# An antibody Fv against a Knr4/Smi1-like protein

The starting design is an antibody Fv set against a Knr4/Smi1-like domain-containing protein from Corynebacterium. All structures and outcomes here are computational, so every change in binding is predicted, not measured.

Target: MINLEDFAGFEDSYAFGKGSRLREIEAGFAEAPAWLPEDFKYLFTQCDRWALVGVEMFSPLPVPYSPDRRALTLNAEFHEDYPGHDDLFAAGEMGDNDYLVLQYVEDAVMCGYFNTEDEEWFGKKFPSLTAWAYACLKANGDPSV

Starting Fv: VH: QVQLQQSGAELVKPGASVKLSCKASGYSLYLFYIYWVKQRPGQGLEWIGEISPFLNRLNFNEKFKSKATLTVDKSSSTAYMQLSSLTSEDSAVYYCTRWGDKEYWGQGTLVTVSA VL: DIQMTQSPASLSVSVGETVTITCRASENIKDLVAWYQQKQGKSPQLLVYAASYLYDGVPSRFSGSGSGTQYSLKINSLQSEDFGSYYCQHQSKYPRTFGGGTKLEIK

Predicted structure:
């Protein structure tokens, strides 16, 4: 599980909002895949939006001025633009229209970077969103190198 | 306290360019979406475009794509909009605003294009 | 571009009355609409986002509703500080176009 307090002094991280109760978050993810992991959903009890090393992650609930930047809206846009990747969930947006994605594979959820131009993974894959997040902290930046 | 301070009024000739500034105090603009709005006297609001320096992303209303250039200077926490090839139709108040955890608007900059 | 048709263009009302302002989008905007208030000589201020979410600090007499292509802003029990101009804005696609505005005047 990700504790945002661990990132409070990290230059390439910021969090907006106070988060929401778990019941509200679960309602906001009602149309999400059932495999969506708790470390992603639980994050949004702590914030409404979190940015980490070039990735912006949004809660399932709308935020002011960018209600289209919530998780399910992001994913509707992602799957409309890149059909054939129904096994992926876009956890966050990156520059150059790339994404941080989650994928359910054999009872596990992998996390990694998805290049939209080539429609394929790039860099290192991580065994969870939590593993990716703390790898960013340990590397003091992008851990895929 | 976050404030957005916009540059002062501009009186310019047709065909010239003007660069408007929007300076944040108390934080960096680098991590935020900044967008610009035009309002002609006695008229409504027009969305010009937005910039996210963190995501290296620009989005424009097509009407303004060749008219406006948006930038952010990280070190000074200042967003800029340059308007080129000015005509009388560019005479307006221009607002900057920051998207994030809270709404912040600049006070507006009046641009007057007059021969 | 998505067109936002806002009505009425102006409205004369008294303090204590209830006001409804509407916006019609040229296509489904999936509740991605914001409402702003602009007092004369001031920058706009957000009132409602995502059709029905009240922005922090906005009085509960303001409410938003609608779906699909039809959206409304309602002001119950109008106060003297509520006079000014009101704008809807869609946020479903780029550009994020505004409605034409509604000027709310004291009767």
């Amino acid at each position: 599980m990700i504790n945002l307090e661990d990132f409070a002094g990290f230059e390439d991280s910021y969090a907006f909002g106070k988060g929401s109760r778990l019941r509200e978050i679960e309602a906001g993810f009602a149309e999400a895949p059932a495999w969506l992991p708790e470390d992603f959903k639980y994050l949004f009890t702590q914030c409404d939006r979190w940015a980490l090393v070039g990735v912006e992650m949004f809660s399932p609930l709308p935020v002011p001025y960018s209600p289209d930047r919530r998780a399910l809206t992001l994913n509707a846009e992602f799957h409309e633009d890149y059909p054939g990747h129904d096994d992926l969930f876009a956890a966050g947006e990156m520059g150059d229209n790339d994404y941080l994605v989650l994928q359910y594979v054999e009872d596990a959820v992998m996390c990694g970077y998805f290049n939209t131009e080539d429609e394929e993974w790039f860099g290192k894959k991580f065994p969870s969103l939590t593993a990716w997040a703390y790898a960013c902290l340990k590397a003091n930046g992008d851990p895929s190198v | 306290q976050v404030q957005l301070q916009q540059s002062g009024a501009e009186l310019v000739k047709p065909g010239a360019s003007v660069k408007l500034s929007c300076k944040a105090s108390g934080y960096s603009l680098y991590l935020f979406y900044i967008y610009w709005v035009k309002q002609r006297p006695g008229q409504g609001l027009e969305w010009i475009g937005e910039i996210s320096p963190f995501l290296n992303r620009l989005n424009f209303n097509e009407k303004f794509k060749s008219k406006a250039t948006l930038t952010v200077d990280k070190s000074s926490s200042t967003a800029y909009m340059q308007l080129s090839s000015l005509t009388s139709e560019d005479s307006a108040v221009y607002y900057c605003t920051r998207w994030g955890d809270k709404e912040y608007w600049g006070q507006g900059t009046l641009v007057t294009v007059s021969a | 571009d998505i067109q936002m048709t806002q009505s009425p263009a102006s409205l004369s009302v008294s303090v204590g009355e209830t006001v409804t302002i509407t916006c019609r989008a040229s296509e489904n905007i999936k509740d991605l609409v914001a409402w702003y208030q602009q007092k004369q000589g001031k920058s706009p201020q957000l009132l409602v986002y995502a059709a029905s979410y009240l922005y922090d600090g906005v009085p509960s007499r303001f409410s938003g509703s609608g779906s699909g292509t039809q959206y409304s802003l309602k002001i119950n029990s109008l106060q003297s500080e509520d006079f000014g101009s009101y704008y809807c804005q869609h946020q479903s696609k780029y550009p994020r176009t505004f409605g034409g505005g509604t000027k709310l005047e004291i009767k």

Numbering is sequential along each chain. HC and LC mark the antibody's heavy and light chains, and unmarked residues belong to the target.

CDR-H1 rests on Tyr14 and Phe16, while CDR-H2 reaches Glu56, Glu93 and Met94. CDR-H3 and the light chain surround the target loop from Pro62 to Asp68. Each round modifies the best design so far, the incumbent.

## The heavy chain at Tyr14 and Phe16

Round 1 tries HC Asp101→Tyr, which is strongly disfavored by the calculation. The aspartate in CDR-H3 packs against Phe16. An aromatic neighbor might seem suitable, but the variant yields no reliable pose.

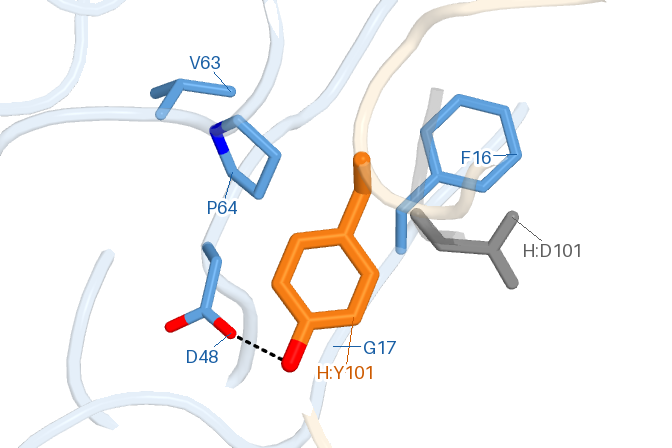
HC Asp101→Tyr near target Phe16, Gly17 and Asp48, with the old side chain gray, the new one orange and target residues blue. Here and below, any dashes link polar atoms that lie close in one sampled model; the description keeps to bonds found in a majority of the models.

Round 2, HC Asp101→Pro, ranks far lower, again without a dependable model. Since two very different replacements fare alike, the aspartate may support the loop's shape, although its contact with Phe16 does not establish this.

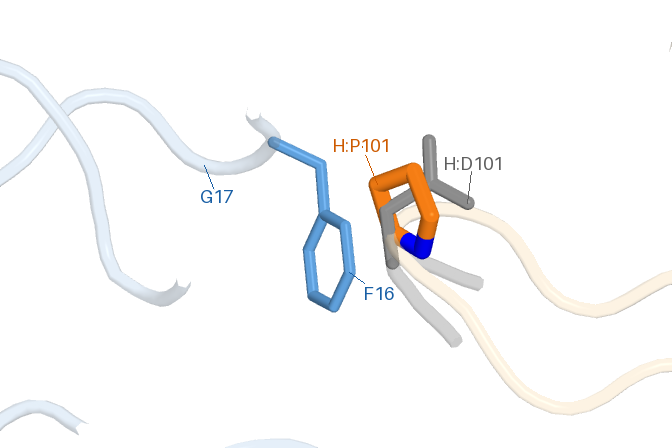
HC Asp101→Pro beside target Phe16 and Gly17.

With HC Leu31→Asn in round 3, predicted binding is stronger. Packing on Tyr14 persists, while a backbone hydrogen bond to that residue gives way to one between the new side chain and the Ser13 backbone. A close approach between the positive LC Arg96 and Arg69 also disappears. Either change could help, and the asparagine is carried forward.

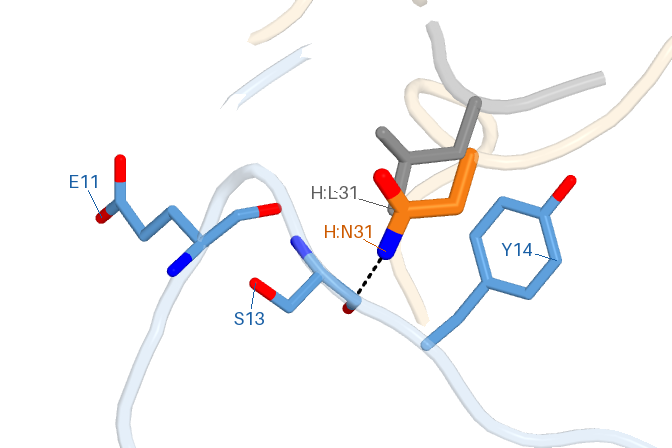
HC Leu31→Asn with target Glu11, Ser13 and Tyr14.

Round 4 combines HC Asn31→Ile/LC Tyr53→Arg/LC Lys93→Arg and is predicted to be beneficial. The isoleucine gives up the Ser13 bond but touches both Tyr14 and Phe16, plausible partners for a hydrophobic side chain. LC Arg53 still lies against Pro62, and LC position 93 has no lasting contact before or after. The credit cannot be divided, and all three enter the incumbent.

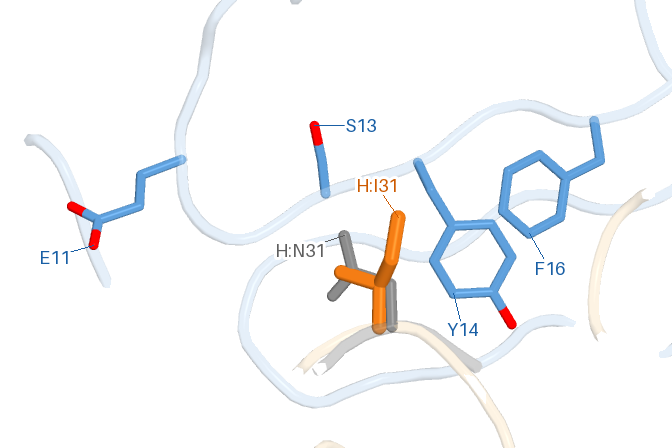
HC Asn31→Ile among target Ser13, Tyr14 and Phe16.

## CDR-H2, CDR-H3 and their neighbors

In round 5, HC Leu55→Ile/LC Arg53→Leu, predicted binding is reduced. HC position 55 moves from Glu56 to Glu93 and forms a main-chain hydrogen bond with Gly95. LC Leu53 only grazes Pro62, and HC Glu103 lets go of Tyr65, which finds other partners. These changes around the target loop may outweigh the gain.

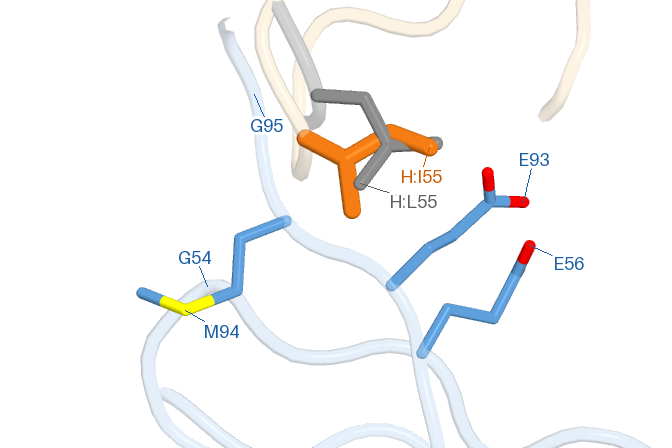
HC Leu55→Ile near target Glu56, Glu93 and Gly95.

The single substitution of round 6, HC Ser52→Asn, ranks lower. The serine has no stable partner, whereas the asparagine hydrogen-bonds to Glu56. However, HC Asp101 loses Phe16, suggesting that in this setting the new bond comes with a costly shift elsewhere.

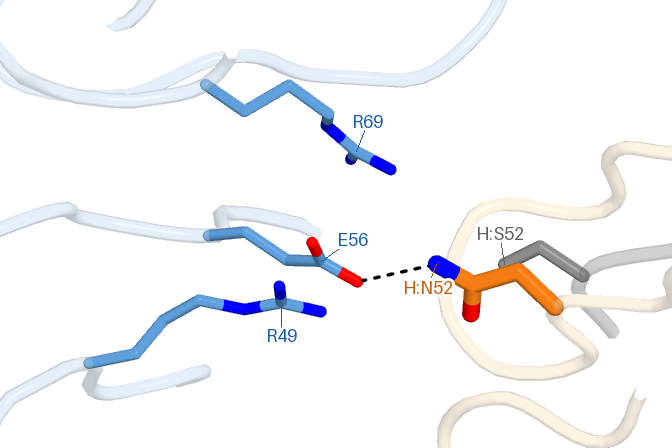
HC Ser52→Asn with target Arg49, Glu56 and Arg69.

For HC Tyr33→Glu/HC Asp101→Leu in round 7, predicted binding is much weaker. The tyrosine packs against and hydrogen-bonds to Glu56, which a glutamate could repel. The aspartate beside Phe16 is replaced too, and without a trustworthy pose the effects cannot be separated.

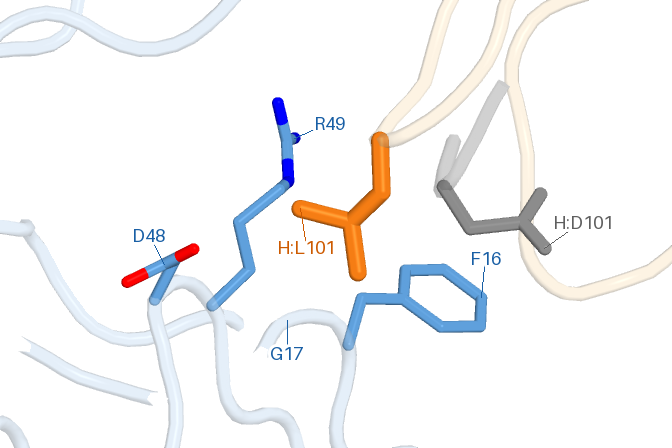
HC Asp101→Leu, overlaid on the earlier design's pose, near target Phe16, Asp48 and Arg49.

Round 8 introduces HC Tyr30→His/HC Leu55→Gln/HC Asp101→Thr/HC Lys102→Tyr, a set predicted to be highly deleterious. In the incumbent, HC Tyr30 and HC Lys102 only brush Asp12 and Tyr65, respectively, while HC Leu55 rests on Glu56. No credible complex emerges, as with every earlier replacement of HC Asp101, though the other substitutions may contribute.

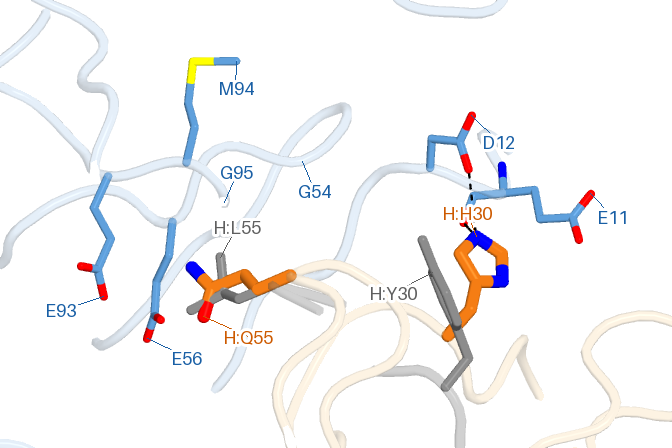
HC Leu55→Gln and HC Tyr30→His with target Asp12, Glu56 and Glu93.

Round 9, HC Lys102→Val/HC Glu103→Trp/LC Tyr49→Thr/LC Ser92→Lys, also ranks far lower. The original lysine and serine are marginal contacts, but HC Glu103 holds Tyr65 and LC Tyr49 covers Val63 and Pro64. A small threonine probably cannot cover the same surface. The pose is too uncertain to assign a cause.

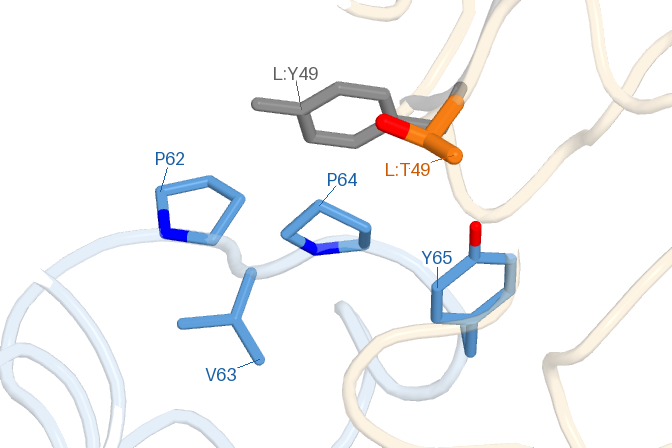
LC Tyr49→Thr, overlaid on the earlier design's pose, beside target Pro62 through Tyr65.

## The Glu93 region and the interface rim

Round 10, HC Phe54→Tyr/HC Leu55→Arg/LC Tyr94→Asn/LC Pro95→Thr, is favored by the calculation. HC Phe54 makes only packing contacts, whereas the tyrosine hydrogen-bonds to the backbone of Val53 and Gly95. HC Arg55 trades packing on Glu56 for a salt bridge with Glu93 and bonds to the backbone of Gly54 and Glu93. The main chain at these positions also pairs with Asp96 and Asn97.

Hydrogen-bond donors and positive charge plausibly suit this acidic patch and its accessible backbone. Neither LC position holds a steady contact before or after, but indirect effects remain possible. All four substitutions are retained.

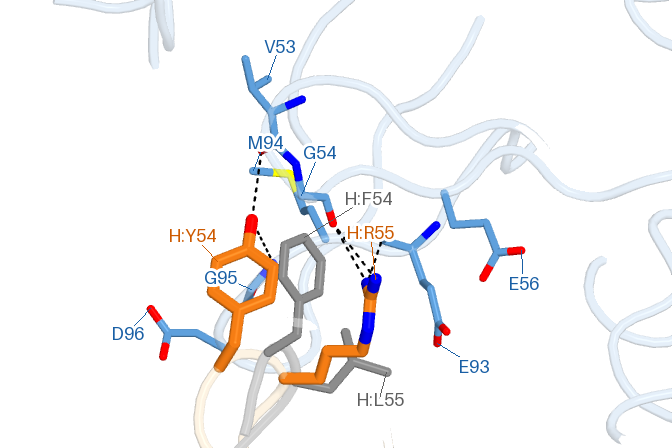
HC Phe54→Tyr and HC Leu55→Arg near target Val53, Glu93 and Gly95, with the old binder overlaid on the new pose.

Round 11 makes HC Arg55→Lys/HC Arg57→Lys/LC Ser92→Ile/LC Arg96→His, and predicted binding is sharply reduced. HC Lys55 keeps the Glu93 salt bridge but none of the arginine's backbone bonds, so charge alone may be insufficient. LC position 96 loses its bond to the Tyr65 backbone, and LC position 92 its faint touch on Asp68. A new bond from HC Lys57 to Asn97 does not offset the combined changes.

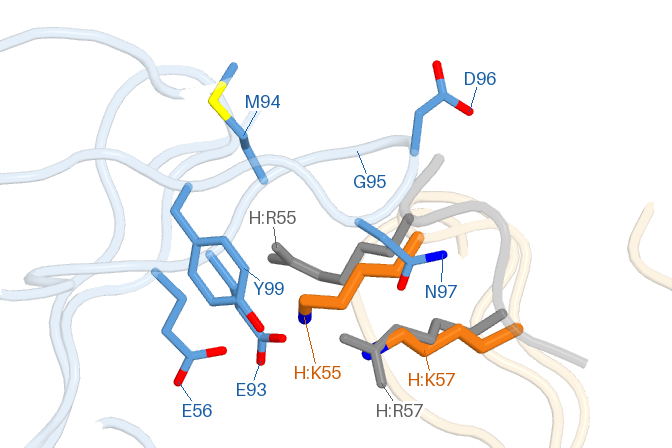
HC Arg55→Lys and HC Arg57→Lys near target Glu93, Asp96 and Asn97.

HC Phe32→Ile, in round 12, is disfavored by the calculation. Both side chains pack on Tyr14, and HC Arg55 gains a salt bridge with Glu56. Yet the main-chain bonds from CDR-H2 to Asp96 and Asn97 vanish, so the ring may help seat the neighboring loop.

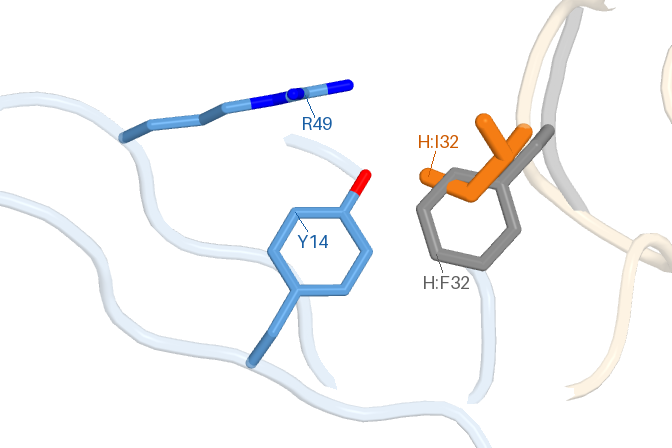
HC Phe32→Ile beside target Tyr14 and Arg49.

Round 13 restores four starting residues, HC Ile31→Leu/HC Tyr54→Phe/HC Arg55→Leu/LC Arg93→Lys, and predicted binding is weaker. HC positions 54 and 55 fall back to packing alone, and HC Leu31 keeps Tyr14 but loses Asp12 and Gly54. In the incumbent, LC Arg93 now reaches Leu74, Glu77 and Tyr99; of these, lysine keeps only the Glu77 salt bridge, while adding a backbone bond with Asp68. The result is consistent with the value of the polar network, without isolating any member.

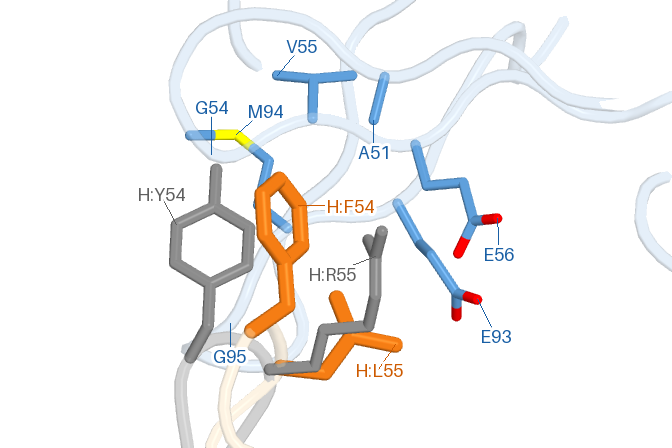
HC Tyr54→Phe and HC Arg55→Leu near target Gly54, Glu93 and Met94, with the old binder overlaid on the new pose.

In round 14, HC Ser52→Asn/LC Arg53→His, predicted binding is improved, and both are kept. The histidine rests on Pro62 as the arginine does, and this time the asparagine finds no steady partner. HC Tyr27 gains Phe16, while HC Tyr54 loses its bond to Gly95. These contacts do not clearly explain the result. The asparagine ranks lower alone in round 6, so its effect may depend on its surroundings, or the histidine may outweigh it.

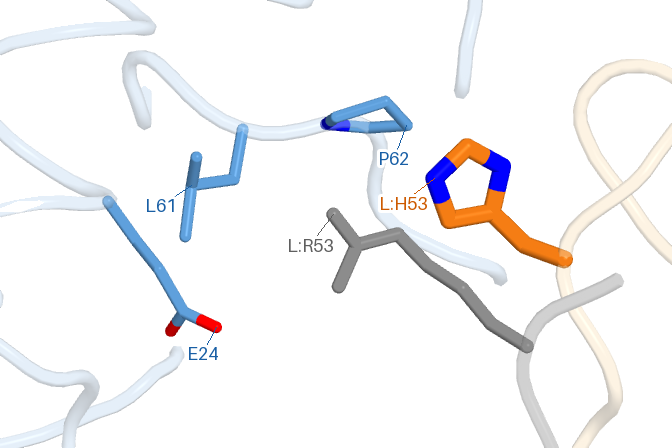
LC Arg53→His near target Glu24, Leu61 and Pro62.

## What the target asks of a binder

The round 14 design is the best overall. It ranks far higher than the start and has a confidently modelled interface.

Final Fv: VH: QVQLQQSGAELVKPGASVKLSCKASGYSLYIFYIYWVKQRPGQGLEWIGEINPYRNRLNFNEKFKSKATLTVDKSSSTAYMQLSSLTSEDSAVYYCTRWGDKEYWGQGTLVTVSA VL: DIQMTQSPASLSVSVGETVTITCRASENIKDLVAWYQQKQGKSPQLLVYAASHLYDGVPSRFSGSGSGTQYSLKINSLQSEDFGSYYCQHQSRNTRTFGGGTKLEIK

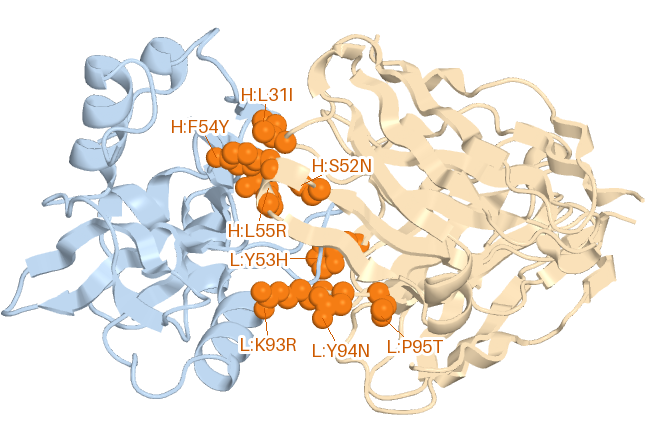
The final complex, with the target pale blue, the binder pale orange and side chains that differ from the start as orange spheres.

The predictions favor hydrophobic cover for Tyr14 and Phe16, supplied by HC Ile31 and the aromatic HC Phe32, with HC Asp101 preserved beside Phe16. Around Val53, Gly54 and Glu93 to Asn97, they favor side chains that donate hydrogen bonds to the target backbone, as HC Tyr54 and HC Arg55 do. The Pro62 to Pro67 loop is held largely by rings, including LC Tyr49, LC His53 and HC Trp99. Nearby acids meet arginines: LC Arg93 pairs with Glu77 and Asp81, and LC Arg96 with Asp68.

The calculations argue against replacing HC Asp101 or exchanging the HC Phe32 ring for isoleucine. Less directly, because these substitutions come in groups, they discourage an acid at HC position 33, a small residue at LC position 49, and lysine or leucine in place of HC Arg55.